# Binding a MarR-type HTH domain with a nanobody: what each mutation did

Target, an HTH marR-type domain-containing protein from Halobacteria (possibly one domain of it): MGSPGRKKDVSDMEILRAIQTIPGPAFLTSELADRIGLSRQGTSRRLHDLEEEGLLATKKAGGRRLWWLTYDGERRLAEDSS

Binder, the starting nanobody (VHH): EVQLVESGGGLVQAGGSLRLSCAASGSISSILAMGWYRQAPGKQRVVVASIISDGSTIYSNSVKGRFTISRDNAKNTVYLQMNSLKPEDTAVYYCWLLDEGSTHYWGQGTQVTVSS

Co-folded model of the target and the binder:
Amino acid sequence: MGSPGRKKDVSDMEILRAIQTIPGPAFLTSELADRIGLSRQGTSRRLHDLEEEGLLATKKAGGRRLWWLTYDGERRLAEDSS
Amino acid sequence: EVQLVESGGGLVQAGGSLRLSCAASGSISSILAMGWYRQAPGKQRVVVASIISDGSTIYSNSVKGRFTISRDNAKNTVYLQMNSLKPEDTAVYYCWLLDEGSTHYWGQGTQVTVSS
């Protein structure tokens, strides 16, 4: 992880793995924020970055924003697993 | 409180079809998404298909073109039509629901077994 005394850094792969722990095919920004220990705003920024990379997709529904892994996101996780 | 009741599982020969149903009951505030997971013996649960409140659908690549998810909004029921079944589709299939309160629900599962 990081050096002693540094703020926790969360990599893209850590985020993608955390998404896999959320029950269900789709998830909310707040659910991921709780799991990775970032603010909701910081988590939203990271999720939009991953969506721009094509690893996540998103849609607003019922006044909430849903997220899910794309095929490329699932592949990225499979290629990086030990 | 939401309860999900799955039905439609069973034993089928490869190449065959099954239709799963999942009815949601109880105090449902608003449904954001419903869908299906499956878990084969000794493996992790994996996404199969989901349908979002706006009607859009999501499929895993392994089932795209073979499975179709649909929903009857009046009954809060989701269906999974499974065609061209393969032995690797053998698993327990779990219905899943996400509501606006960020609560996930899932059912007890229904066994699907595809013999070669």

Residues are numbered sequentially along each chain as shown. MarR-type domains typically belong to DNA-binding transcription regulators. The structures here were modelled and the binding effects were predicted by scoring those modelled interfaces, so nothing below was measured.

The site on the target is mixed. A mostly nonpolar loop runs from I22 to L28, with the acidic E31 on the helix beside it. The strands add the basic K59, K60 and R64 along with A61, L66 and W68, and G62 and G63 form a turn. In the starting binder, W96 in CDR3 sat on G24, P25 and A26, while H104 hydrogen bonded to E31 and to the backbone of P23. L32 in CDR1 covered L28, R64 and L66, and D54 in CDR2 formed a salt bridge with K59.

Each design below is compared with the template, meaning the best design up to that point.

## 1. E100D

E100 is in CDR3. In the template it packed against the target's G62, and its backbone hydrogen bonded to R64. The mutation kept the acid but shortened the side chain.

Model output for E100D: essentially unaltered binding to the target, so the template stayed as it was. D100 kept the backbone hydrogen bond and added a salt bridge with R64, but gave up the packing on G62. The two changes may have roughly cancelled out.

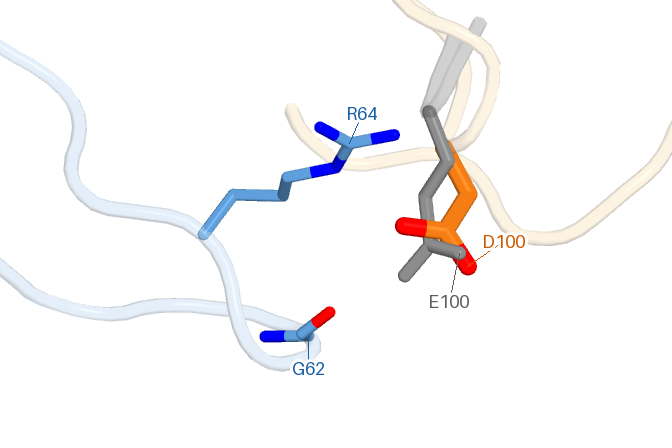
Close-up of E100D, with the old side chain in gray, the new one in orange and the target's G62 and R64 in blue. In every panel, a dashed line is a polar contact in that particular model; only those that persist from model to model count as bonds in the text.

## 2. A33V and S102A

A33, in CDR1, had no steady contact with the target. S102, in CDR3, hydrogen bonded to R64. One mutation enlarged a nonpolar side chain, and the other removed a hydroxyl.

The A33V, S102A variant, scored against the target, had a predicted gain in affinity and became the new template. V33 now packed on L66, while A102 made only slight contact with L28 and E31, and L32 no longer reached L66. Nonpolar V33 against nonpolar L66 is a plausible source of the gain, but the two mutations were never separated.

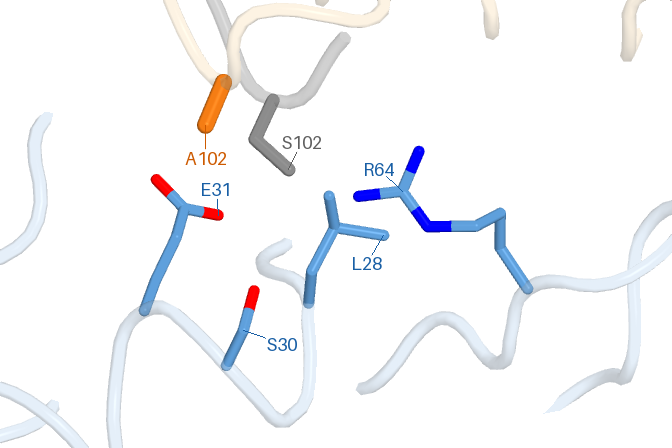
Close-up of S102A with the target's L28, S30, E31 and R64.

## 3. W96F and D99K

W96 lay across G24, P25 and A26 on the target loop. D99, also in CDR3, had no steady contact. The first mutation swapped one aromatic ring for a smaller one, and the second reversed a charge.

With W96F and D99K made, the binder was expected to bind the target worse, and the template was kept. The model gave no trustworthy placement for either new side chain. Phenylalanine offers less surface than tryptophan to cover that loop, which may have contributed, though D99K could equally be to blame.

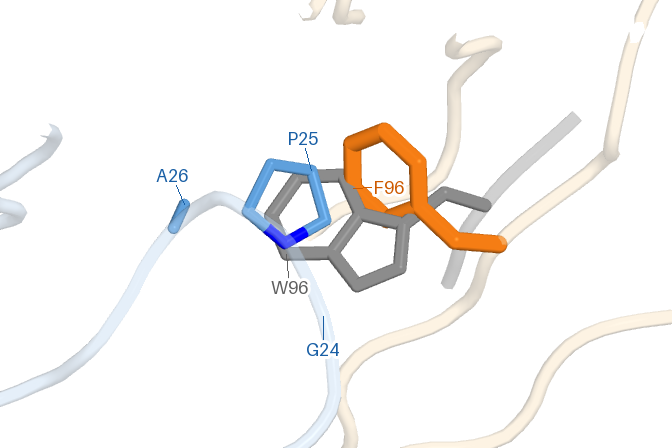
Close-up of W96F with the target's G24, P25 and A26.

## 4. L98H and A102L

L98 in CDR3 packed on the target's L28, and A102 lightly touched L28 and E31. Here a nonpolar residue became polar at 98, and a small one became bulky at 102.

The modelled complex suggested that L98H with A102L, versus the template, loosened binding to the target. The template did not change. H98 hydrogen bonded to E31 and L102 packed on L28 and E31, but H104 lost its packing on E31. New contacts around E31 may simply have displaced a useful old one.

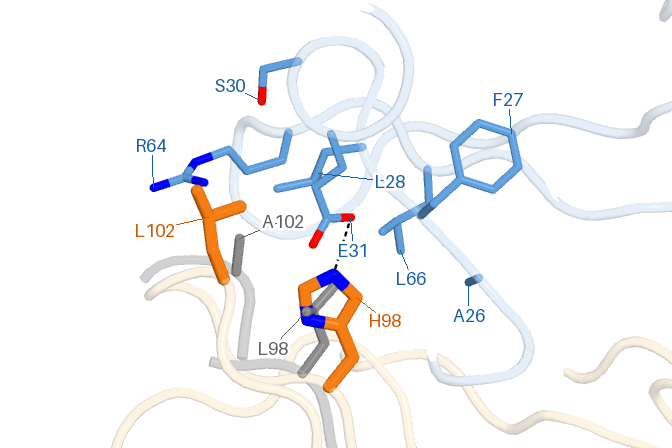
Close-up of L98H and A102L with the target's A26, F27, L28, S30, E31, R64 and L66.

## 5. T57W, W96I and H104F

T57 in CDR2 had no steady contact. W96 packed on G24, P25 and A26. H104 packed on P23 and E31, and its side chain hydrogen bonded to E31 and to the backbone of P23.

The triple variant showed reduced predicted binding to the target, and the template carried on. None of the three new side chains could be placed with confidence. Phenylalanine cannot make the hydrogen bonds that H104 made, which is one likely cost, but the design does not show how the loss was shared.

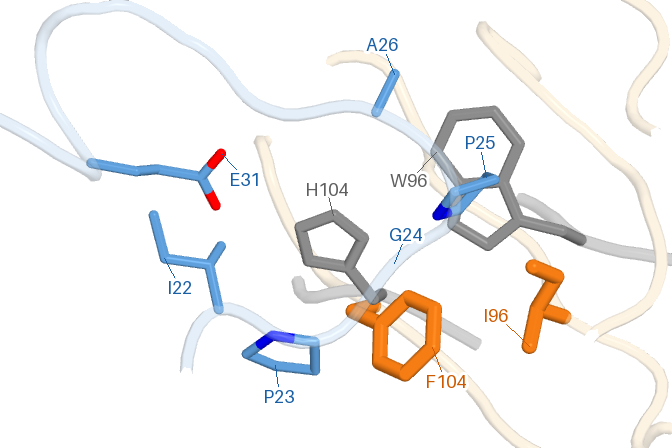
Close-up of H104F and W96I with the target's I22, P23, G24, P25, A26 and E31.

## 6. L32K and T57Q

In the template, L32 packed on the target's R64, while T57 still lacked a steady contact. The mutations put a positive charge at 32 and a longer polar side chain at 57.

Binding to the target under L32K and T57Q was predicted to be impaired, so the template stood. Neither new residue had a reliable position in the model. A lysine facing R64 would put two positive charges near each other, a reasonable explanation if position 32 was responsible.

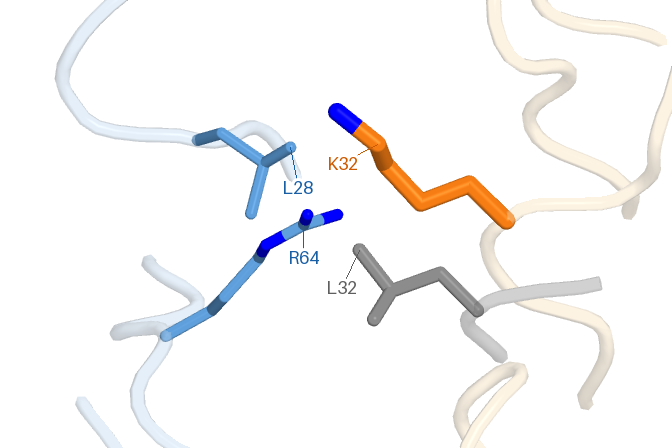
Close-up of L32K with the target's L28 and R64.

## 7. D54E, L98F and H104Y

D54 had no steady contact in this template. L98 packed on L28, and H104 held E31 and the P23 backbone. All three mutations were fairly conservative: a longer acid, an aromatic for an aliphatic, and one ring for another.

Model output for D54E, L98F and H104Y: impaired binding to the target, and no change of template. Yet contacts were plentiful. F98 packed on L28 and L66, while Y104 touched I22, G24, A26 and E31 and hydrogen bonded to E31 and to the backbones of A26 and F27. E54 only grazed K59 and K60, and L32 lost R64. The larger rings may have disturbed the fit around them, but the contacts alone do not settle it.

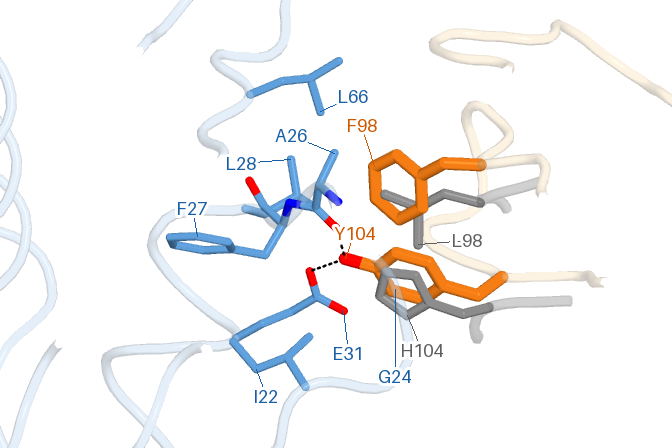
Close-up of H104Y and L98F with the target's I22, G24, A26, F27, L28, E31 and L66.

## 8. D54R, T57I and E100D

Neither D54 nor T57 had a steady contact in the template, and E100 made only marginal contact with R64. D54R reversed a charge, T57I removed a hydroxyl, and E100D shortened an acid.

The variant with D54R, T57I and E100D, scored against the target, had a predicted loss in affinity. The template was retained. D100 made a backbone hydrogen bond to R64, but R54 and I57 found no steady partner. An arginine suits a neighborhood containing K59 and K60 poorly, so charge repulsion is a fair guess.

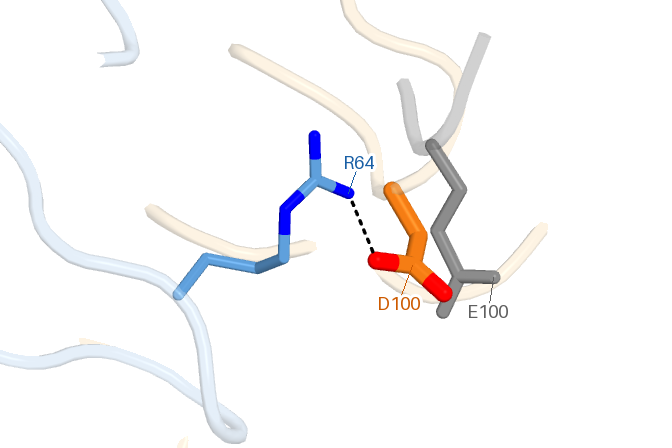
Close-up of E100D with the target's R64.

## 9. L98E, E100D and A102V

L98 packed on L28, E100 barely met R64, and A102 lightly touched L28 and E31. The most drastic mutation was L98E, which put a charge where a nonpolar side chain had been.

With all three made, the binder was predicted to bind the target far worse, and the template remained. The model placed none of the new residues convincingly. A glutamate near nonpolar L28 and acidic E31 is a chemical mismatch and a likely contributor, though not an isolated one.

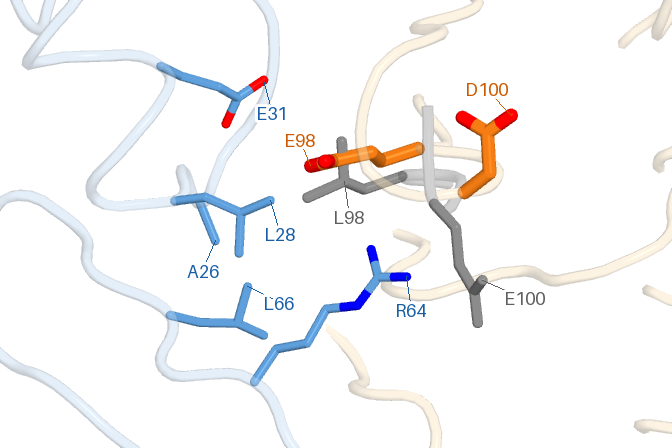
Close-up of L98E and E100D with the target's A26, L28, E31, R64 and L66.

## 10. D54E

This mutation, seen earlier in company, was now made alone. D54 had no steady contact in the template.

The modelled complex suggested that D54E, versus the template, did not appreciably change binding to the target, and the template was kept. E54 packed on A61 and its side chain hydrogen bonded to the backbone of G62. The longer acid probably reached further, but those contacts brought no clear predicted benefit here. This also implies that the loss in design 7 came mainly from L98F, H104Y or their combination.

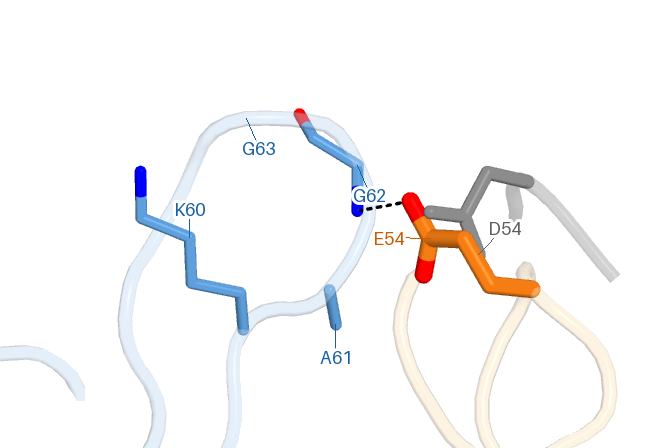
Close-up of D54E with the target's K60, A61, G62 and G63.

## 11. L32Q and H104R

L32 packed on R64. H104 packed on P23 and E31 and hydrogen bonded to E31 and the P23 backbone. Glutamine made position 32 polar, and arginine made position 104 longer and firmly charged.

The L32Q, H104R variant showed reduced predicted binding to the target, leaving the template in place. R104 formed a salt bridge with E31, packed on I22 and P23, and hydrogen bonded to the backbones of P23 and A26. Q32 had only weak contact with A61 and R64. Losing nonpolar surface at 32 may have outweighed the new salt bridge.

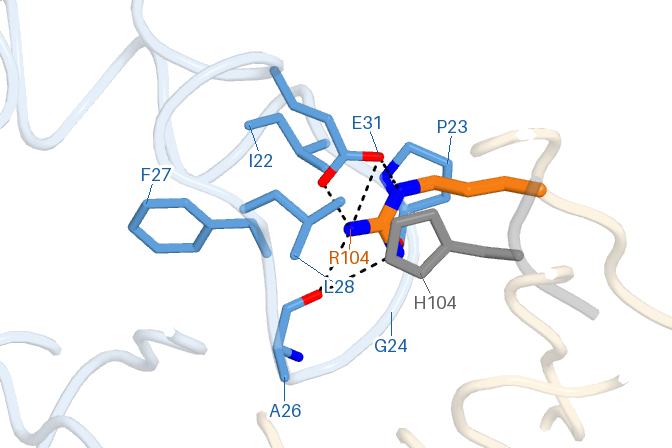
Close-up of H104R with the target's I22, P23, G24, A26, F27, L28 and E31.

## 12. L32G

This single mutation removed the whole side chain of L32, which had packed on R64.

Binding to the target under L32G was predicted to be impaired, and the template was unchanged. G32 had no dependable pose. Because nothing else was altered, the loss belongs to this position: glycine has no side chain with which to cover the target, and its added flexibility may also have hurt.

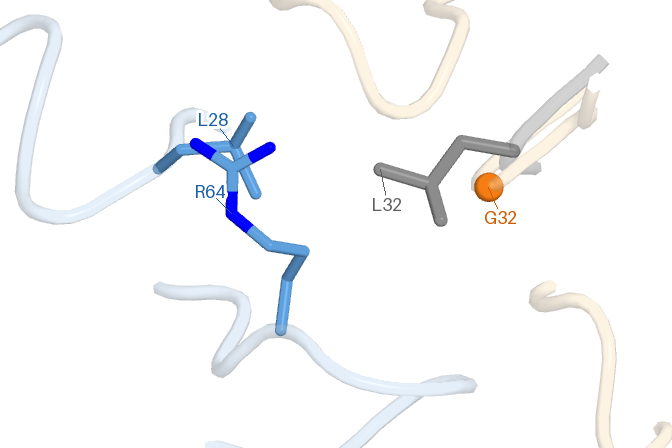
Close-up of L32G with the target's L28 and R64.

## 13. I52T, S53I and E100D

I52 in CDR2 packed on K59 and L66. Its neighbor S53 had no steady contact, and E100 made slight contact with R64. The CDR2 mutations put a polar residue at 52 and a nonpolar one at 53.

Model output for I52T, S53I and E100D: greatly improved binding to the target, which made this the new template. T52 and I53 both packed on A61, S56 gained packing on K59, and D100 made a backbone hydrogen bond to R64. Since E100D alone had been neutral in the starting design, the CDR2 pair probably mattered most, but that was not tested directly.

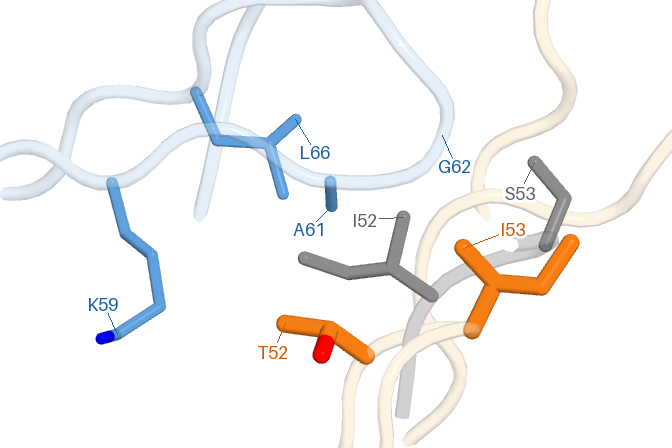
Close-up of I52T and S53I with the target's K59, A61, G62 and L66.

## 14. D54E

The same mutation as in design 10 was now made in a different CDR2. In this template, D54 already packed on A61 and hydrogen bonded to the backbone of G62.

The D54E variant, scored against the target, had a predicted gain in affinity and became the new template. E54 kept both contacts. Around it, L32 gained A61 and S56 exchanged packing on K59 for a hydrogen bond, while I53 let go of A61. The longer acid may have suited the reshaped loop better, but its own contacts do not explain the gain.

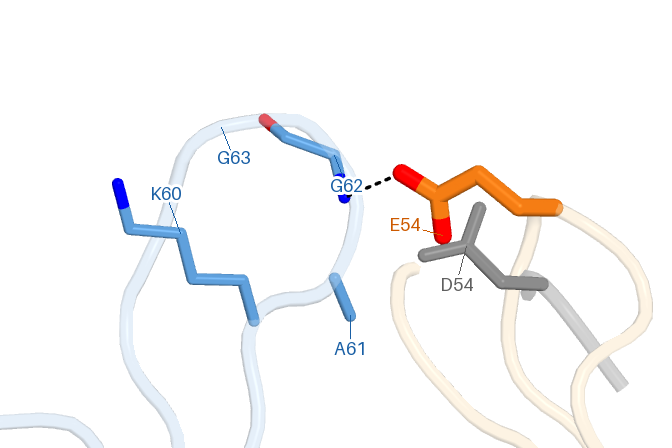
Close-up of D54E with the target's K60, A61, G62 and G63.

## 15. V33I, E54S and L98S

V33 packed on L66, E54 held A61 and the G62 backbone, and L98 lightly touched A26, F27, L28, E31 and L66. The mutations enlarged 33 and put small polar serines at 54 and 98.

With these three made, the binder was expected to bind the target far worse, so the template held. No new side chain was placed reliably. Serine is shorter than glutamate and carries no charge, and it offers less nonpolar surface than leucine, so either serine could have contributed.

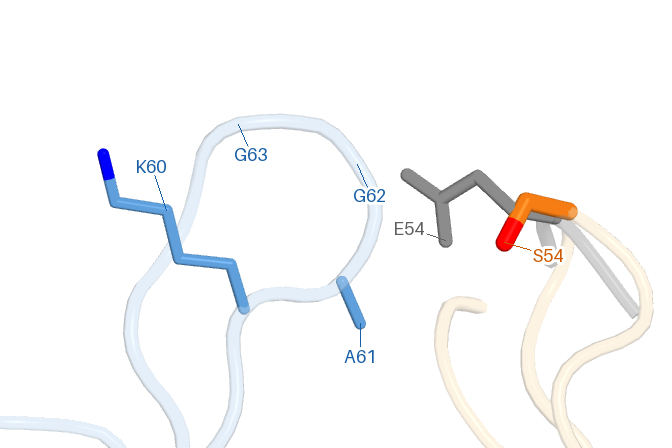
Close-up of E54S, laid onto the earlier design's pose, with the target's K60, A61, G62 and G63.

## 16. S56D, T57I and D100N

S56 hydrogen bonded to K59, T57 brushed against K59, and the backbone of D100 hydrogen bonded to R64. The mutations added an acid at 56, removed a hydroxyl at 57 and neutralized the acid at 100.

The modelled complex suggested that this trio, versus the template, greatly loosened binding to the target, and the template was kept. The contacts do not explain why: D56 packed on K59, and N100 kept the backbone bond to R64 and added a side-chain one. Losing a negative charge near R64 is one possible factor.

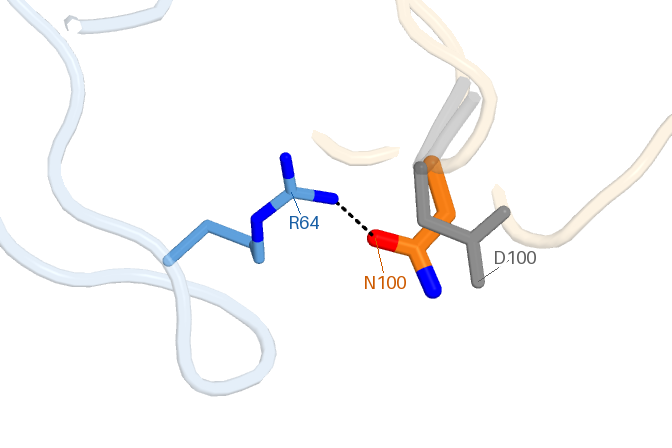
Close-up of D100N with the target's R64.

## The final design

The best design overall was the one from design 14, carrying A33V, I52T, S53I, D54E, E100D and S102A. It was predicted to bind far better than the starting nanobody, with a confidently modelled interface.

Final binder: EVQLVESGGGLVQAGGSLRLSCAASGSISSILVMGWYRQAPGKQRVVVASITIEGSTIYSNSVKGRFTISRDNAKNTVYLQMNSLKPEDTAVYYCWLLDDGATHYWGQGTQVTVSS

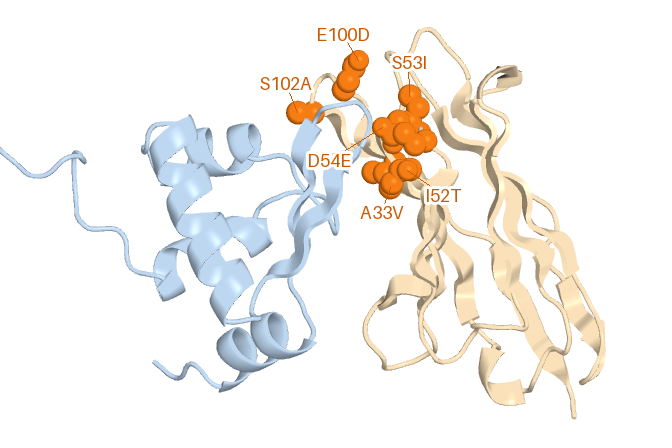
The whole final complex, with the target in pale blue, the binder in pale orange and the side chains that differ from the start as orange spheres.

## What this target wants from a binder

The predictions favor a nonpolar side chain at position 32, over the target's L28, A61 and R64. Leucine is the best supported choice: glycine alone was worse, and lysine and glutamine appeared only in losing combinations. Valine at 33 suits L66.

In CDR2, they favor T52 and I53 together, followed by glutamate at 54. The value of E54 depended on its surroundings, since it was neutral before the 52/53 change and helpful after it. S56 is worth keeping for its hydrogen bond to K59.

In CDR3, tryptophan at 96 covers P25 and A26, and histidine at 104 packs on P23 and G24 and hydrogen bonds to E31. Every replacement tried at either position came in a losing combination, as did every one at L98, whether polar, charged or aromatic. An acid at 100 suits R64, with glutamate and aspartate about equal when compared directly. Small A102 is the safer choice over leucine or valine.

What to avoid, with less certainty where mutations came together, is added positive charge facing K59, K60 or R64, negative charge near L28 and E31, and loss of nonpolar surface at 32. Extra contacts are not enough by themselves: several designs gained hydrogen bonds or a salt bridge and were still predicted to bind worse.